Mutating an antibody Fv against an adrenodoxin-like protein

The target, an adrenodoxin-like protein or one domain of it: MKEVTLHFFDKDSNKITVQATVGLSILEIARKFHIPIEGACEGALACSTCHIILEQETYAKLSKPSSEEDDMLDLAFGLTSTSRLGCQVIVTPELNNAIIKLPRCTRNMLI

The starting Fv: VH: EVQLVESGGGLVKPGGSLRLSCAASGFTLSDAESNWVRQAPGKGLEWVGRIRRRVQSQPTDYAAPVKGRFTISRDDSKNTLYLQMNSLKSEDTAVYYCTTEVDDIEREERKDYWGQGTLVTVSS VL: QSVLTQPPSVSGAPGQRVTISCTGSSSYNFDRNIVYWYQQLPGTAPKLIIYGANIRPSGVPDRFSASKSGPSASLAITGLQAEDEADYYCQSLPIGRNRPSVFGTGTKVTVL

Predicted complex (target, then binder):
């Protein structure tokens, strides 16, 4: 099974480097390595609390968000031009050495 | 200090056109969801439309009474929001507010900002 | 016809509790919509006082609270004060494109 290196920066800018299995979502990787992503809906695309922020070059390598992801991203607190939902981003070999920034806070606007 | 300043209101005849501007300072407009909201004299608030924060897909939505006649745009280099109003009707007479929702990351809160409004009167 | 109906007015004495309903027409449902509440003092632009389900921006007293369920949303003001005399609007923000936002009809709060 192919792995890639991912660099997470938590809300306090602490760096966490992991070897991520290709084919898992970023949320699944974060759960496996105890990286603190809220992910309130557990990947069901019913919240925006698995919000992640990517560098432009990493963002450009990803497939476009689905319309459902895009609609849920509109709710994200602190949305940026390179934001994605971590449950919708699948690790590929092209993401090796990617930087993944966690937002300072998340809010579930639907509850 | 955050400020939103509307301009471009005035008297216009039915069928005419008008362009409203909303100059923003103290924050980056493209980082915020922006809306136009109108209030006819002595009446309640009516949502006109929005332009979303920087996302990849369809950036604007409109209320049914204005769809096809009004267009929202944003000039990021001038930090300015626009409302182009065509085919104006008497029922479009109102004070027009631009409003933004800005996420204050440091305080971990969402803030809203409203301009003071600009009056549009559509009358023969 | 109004999608979101609020009572035209409510009143209370200082220190009392008032509630303002925001009721969707016919088949309307708030479960999948964000609800905001606004206060508009006379002669001023509106101000957001509740966002999300029940989150207050800084500077909004904790005597303001809100809830929603099914076809209804509600704003409560406890410990009513003279400065609370204003017009109040609910706003529904549906998720997704081509779904317009809607304001309620507005409620005038009078402090007796």

The site centred on a target helix bearing Asp70, Asp71, Asp74 and Leu75, the following loop from Ala76 to Leu79, and the tail from Arg104 to Ile111. Heavy CDR-H2 faced the acidic helix and target Leu79, CDR-H3 lay across target Phe77 and Arg104, and the light chain covered target Leu75 and the end of the tail. Residues are numbered sequentially along each chain.

Every structure and binding outcome here was computed, and none was measured. Each step started from the best design so far, the incumbent, and only mutations that produced a new incumbent were carried forward.

1. Heavy R52K with light N33S was predicted to leave affinity about the same as the incumbent's. Heavy Lys52 kept the salt bridge that arginine had made to target Asp74, suggesting that either cation could serve. Light residue 33 only grazed target Leu110 in both forms. The starting design remained the incumbent.

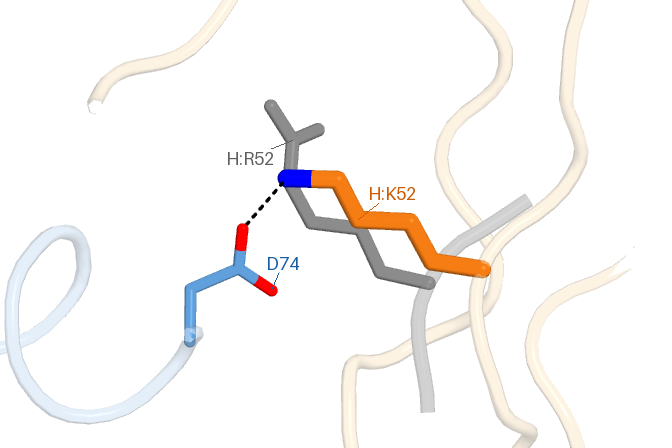
Heavy R52K beside target Asp74, with the old side chain gray, the new one orange and the target blue. Dashes in these pictures mark polar contacts in a single prediction; a bond that most other predictions lack is treated as absent in the text.

2. The pair heavy D103T and E106D underperformed the incumbent in the prediction. Heavy Thr103 still lay against target Phe77 and Gly78 but lacked the aspartate's hydrogen bond to the Gly78 backbone. Heavy Asp106 gained a salt bridge to target Arg104, which the glutamate had only brushed. The lost hydrogen bond may have outweighed that gain, though neither mutation was tested alone.

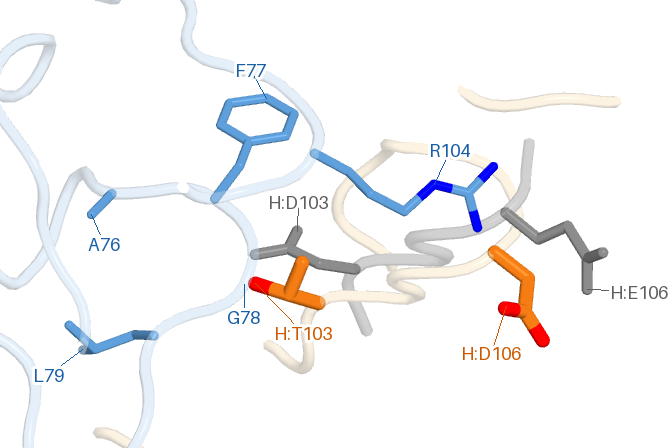
Heavy D103T and E106D with target Phe77, Gly78 and Arg104.

3. Think of heavy E33R and R110W as a predicted upgrade to binding. Heavy Glu33 had made no lasting contact, whereas arginine hydrogen-bonded to the backbone of target Asp74 and brought positive charge to an acidic surface. Heavy Arg110 had only skimmed the target, whereas tryptophan settled against target Phe77 and Met109, nonpolar partners suited to its broad ring. Heavy Glu108 lost its salt bridge to target Arg104, but heavy Arg52 gained one to target Asp71. Both mutations entered the incumbent.

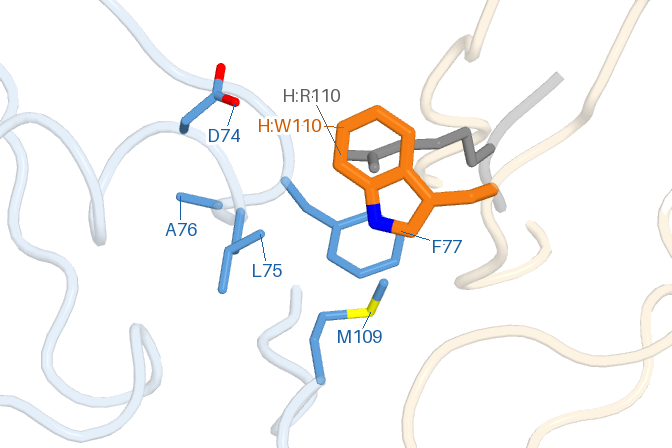
Heavy R110W with target Leu75, Phe77 and Met109.

4. Heavy Q56Y and W110R with light R32G and I95S were predicted to reduce affinity. Heavy Arg110 exchanged the ring's packing for hydrogen bonds to the backbone of target Leu75 and Ala76. Heavy Tyr56 lost glutamine's contacts with target Asp74 and Leu79, and light Gly32 lost a hydrogen bond to target Leu45. Light Ser95 scarcely reached target Met72, where isoleucine had also covered target Asp71, Leu75 and Leu110. Reduced packing was a plausible cause, but no single mutation could be blamed.

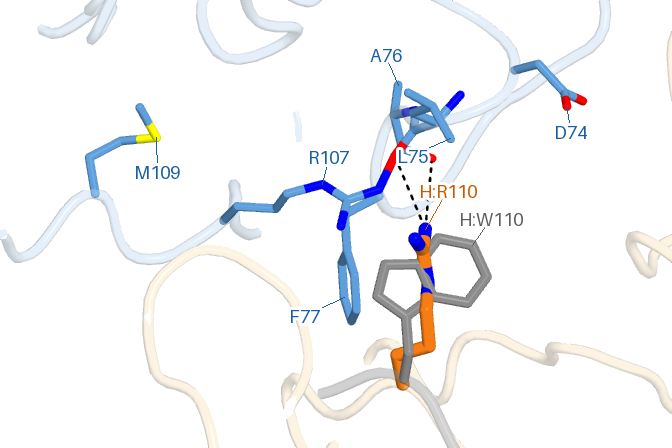
Heavy W110R with target Leu75, Ala76, Phe77 and Met109.

5. The set heavy V55T, Q56R, R107T and D112N outperformed the incumbent in predicted binding. Heavy residue 56 shifted from target Asp74 and Leu79 to form a salt bridge with target Asp70, a hydrogen bond with Tyr59 and a contact with Pro65. Heavy Thr55 kept target Leu79 but lost Thr80, while heavy residues 107 and 112 made no stable contact before or after. Another cation at the acidic helix was the likeliest explanation, although it was not isolated. All four mutations were carried forward.

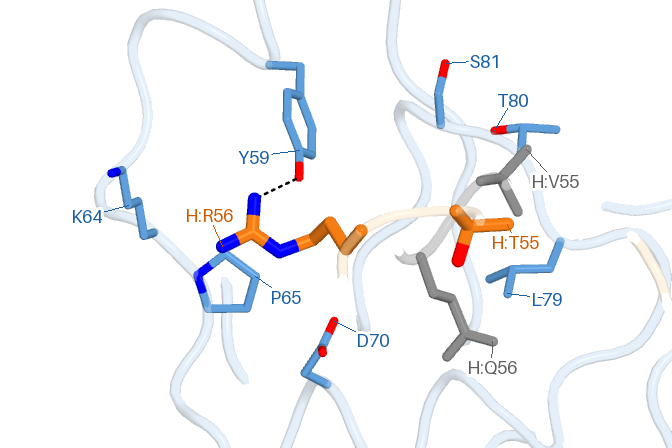
Heavy Q56R and V55T with target Tyr59, Pro65, Asp70 and Leu79.

6. Think of heavy R33D and E108R with light D31E and R32K as a large downgrade to predicted binding. Heavy Arg33 had by now formed a salt bridge with target Asp74, and aspartate put a negative charge there instead. Heavy Arg108 likewise sat near target Arg104 and lost the backbone hydrogen bond to target Arg107. Both light positions made only glancing contacts before and after, so the two like-charge pairs were the probable cause.

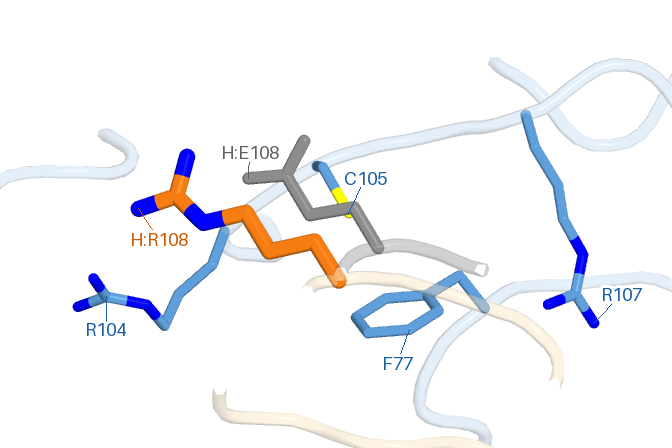
Heavy E108R with target Arg104, Cys105 and Arg107.

7. Heavy S57D and W110R, compared with the incumbent, were predicted to reduce affinity. Heavy Asp57 lost serine's hydrogen bond to target Asp70. Heavy Arg110 again bonded to the backbone of target Leu75 and Ala76, and it kept contact with target Met109 but not Phe77. Either loss could have contributed, and the new polar contacts apparently did not compensate.

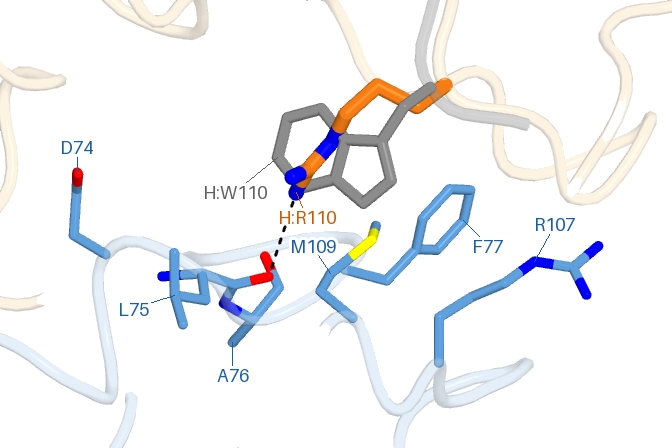
Heavy W110R with target Leu75, Ala76, Phe77 and Met109.

8. The pair heavy L29I and S57D outperformed the incumbent in the prediction and was carried forward. Heavy residue 29 had no persistent target contact in either form, and heavy Asp57 replaced a hydrogen bond to target Asp70 with a nearby like charge. The contacts did not explain the gain. The result did, however, make heavy W110R the stronger suspect in step 7.

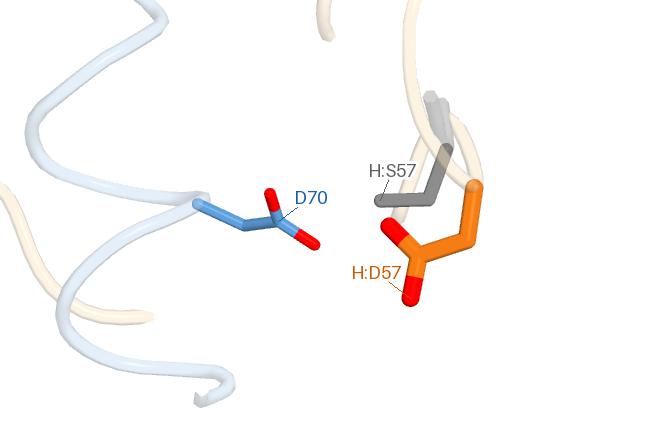
Heavy S57D beside target Asp70.

9. Think of heavy R33E and E108S as a severe downgrade to modelled binding. Heavy Glu33 set an acid beside target Asp74, giving up arginine's salt bridge and its packing against target Leu75. Heavy Ser108 still touched target Cys105 but lost the backbone hydrogen bond to target Arg107. The parallel with step 6 suggested repulsion at heavy position 33, although heavy position 108 had changed both times.

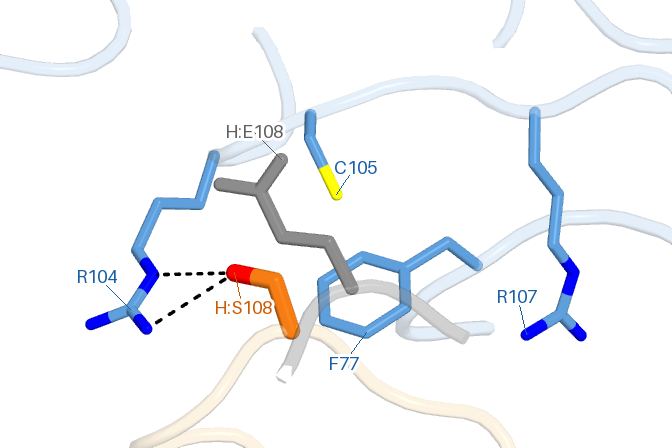
Heavy E108S with target Arg104, Cys105 and Arg107.

10. Heavy R52N and E108W were predicted to roughly preserve affinity, so the incumbent stood. Heavy Asn52 gave up the salt bridge to target Asp71 but hydrogen-bonded to target Asp74. Heavy Trp108 retained the backbone bond to target Arg107 and spread from target Cys105 onto Phe77, Gly78 and Arg104, while heavy Ile105 lost its hold on target Phe77 and Arg104. Gains and losses may have cancelled.

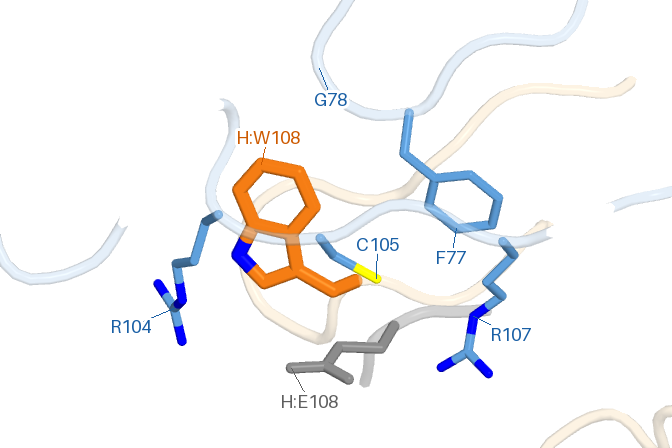
Heavy E108W with target Phe77, Gly78, Arg104, Cys105 and Arg107.

11. The set heavy R53P with light Y51L, G52D and I95V fell far below the incumbent in predicted binding. Heavy Arg53 had formed a salt bridge to target Asp74, hydrogen bonds to the backbone of Asp74 and Ala76, and a contact with Leu79. Proline, which has neither a charge nor a backbone NH, kept none of these. Light Leu51 largely withdrew from target Met109 as light Asp52 moved against it, and the shorter light Val95 lost target Met72 and Leu110. The proline probably cost most, but its share could not be separated.

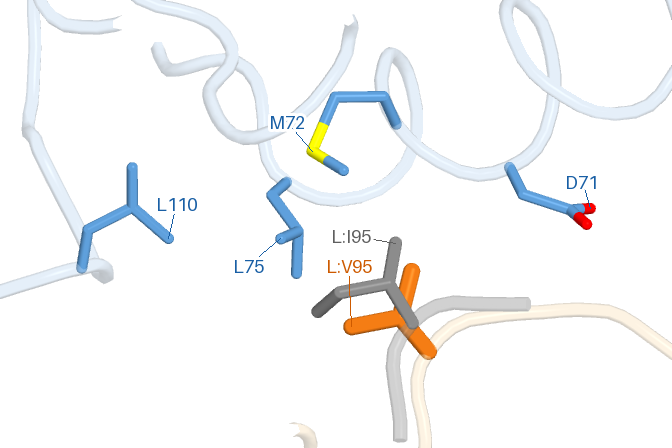
Light I95V with target Asp71, Met72, Leu75 and Leu110.

12. Think of heavy D57S and W110R as a predicted downgrade to binding. Heavy Ser57 removed the like charge near target Asp70 without regaining its hydrogen bond. Heavy Arg110 traded packing against target Leu75, Phe77 and Met109 for bonds to the target backbone. Every set that restored this arginine had fared worse, which suggested that the patch preferred an aromatic ring.

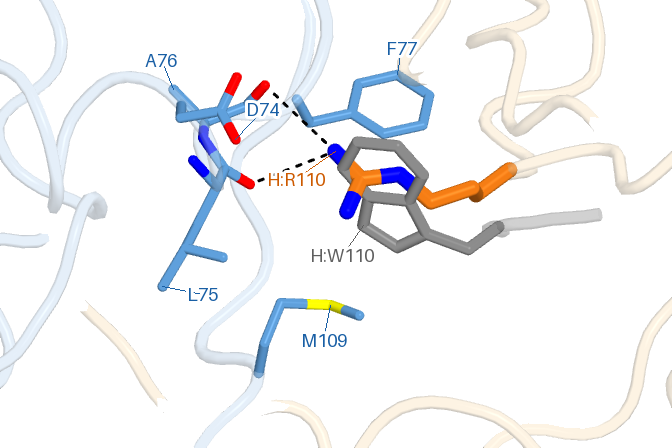
Heavy W110R with target Leu75, Ala76, Phe77 and Met109.

13. Heavy D103L with light D31L was predicted to reduce affinity sharply. Heavy Leu103 still rested on target Phe77, but its side chain could not hydrogen-bond to the backbone of target Gly78. Nearby, heavy Ile105 lost target Phe77 and heavy Trp110 lost target Leu75. Light residue 31 gave up only a faint contact with target Leu110. Together with step 2, this pointed to heavy Asp103 as a likely anchor for its loop.

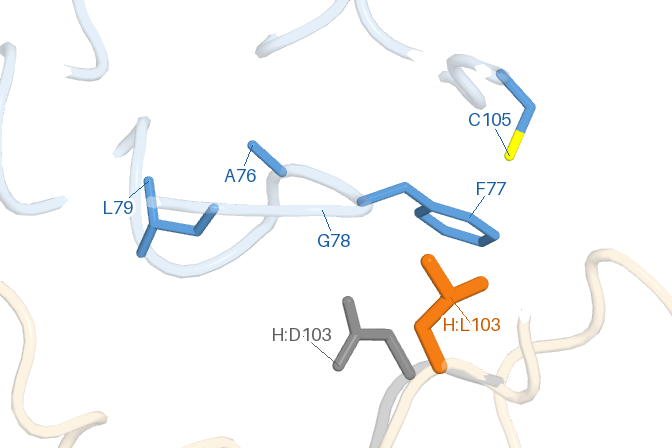
Heavy D103L with target Phe77, Gly78 and Leu79.

14. The set heavy R52P, R56Y and P59M with light A53R underperformed the incumbent in the prediction. Heavy Pro52 lost the salt bridge to target Asp71, and heavy Tyr56 lost the one to target Asp70 while keeping a hydrogen bond to the backbone of target Ser83. Heavy Arg53 also lost its bridge to target Asp74. Heavy residue 59 had hardly touched the target, and light residue 53 met target Ile111 in both forms, so poorer charge pairing along the helix was the likely cause.

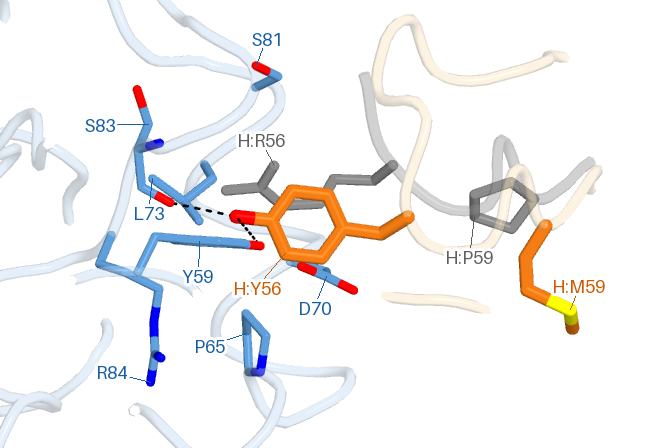
Heavy R56Y and P59M with target Tyr59, Asp70 and Ser83.

The best design was the incumbent from step 8, which was predicted to bind far better than the start and had a confidently modelled interface. It carried heavy L29I, E33R, V55T, Q56R, S57D, R107T, R110W and D112N, with the light chain unchanged.

Its sequence: VH: EVQLVESGGGLVKPGGSLRLSCAASGFTISDARSNWVRQAPGKGLEWVGRIRRRTRDQPTDYAAPVKGRFTISRDDSKNTLYLQMNSLKSEDTAVYYCTTEVDDIETEEWKNYWGQGTLVTVSS VL: QSVLTQPPSVSGAPGQRVTISCTGSSSYNFDRNIVYWYQQLPGTAPKLIIYGANIRPSGVPDRFSASKSGPSASLAITGLQAEDEADYYCQSLPIGRNRPSVFGTGTKVTVL

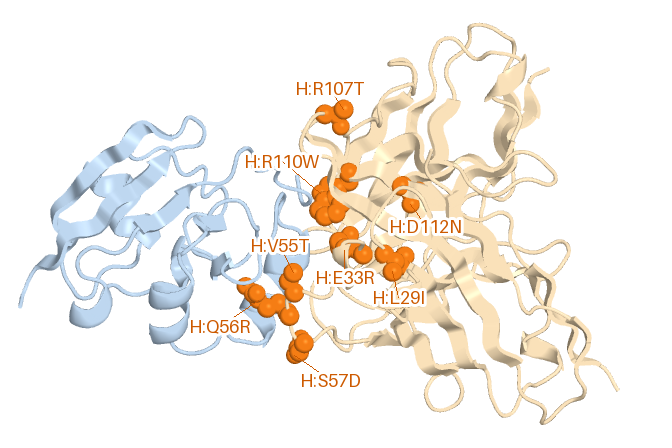
The final complex, with the target pale blue, the binder pale orange and the side chains that differ from the start as orange spheres.

Against this target, the predictions favored positive charge along the acidic helix: heavy Arg33 and Arg53 at target Asp74, heavy Arg56 at target Asp70, and heavy Arg52 and light Arg97 at target Asp71. Heavy position 52 appeared to tolerate lysine or asparagine. Beside the helix, they favored nonpolar bulk, with heavy Trp110 over target Leu75, Phe77 and Met109, and light Ile95 over target Met72, Leu75 and Leu110. They also favored an aspartate at heavy 103 bonded to the backbone of target Gly78, and a residue at heavy 108 that kept its backbone bond to target Arg107, as glutamate and tryptophan did.

The predictions disfavored sets with an acid at heavy 33, arginine at heavy 108 or 110, proline at heavy 52 or 53, tyrosine at heavy 56, or a smaller side chain at light 95. Because mutations always came in groups, each preference remained an inference, and heavy Asp57 beside target Asp70 showed that a like-charge pair could persist in the best design.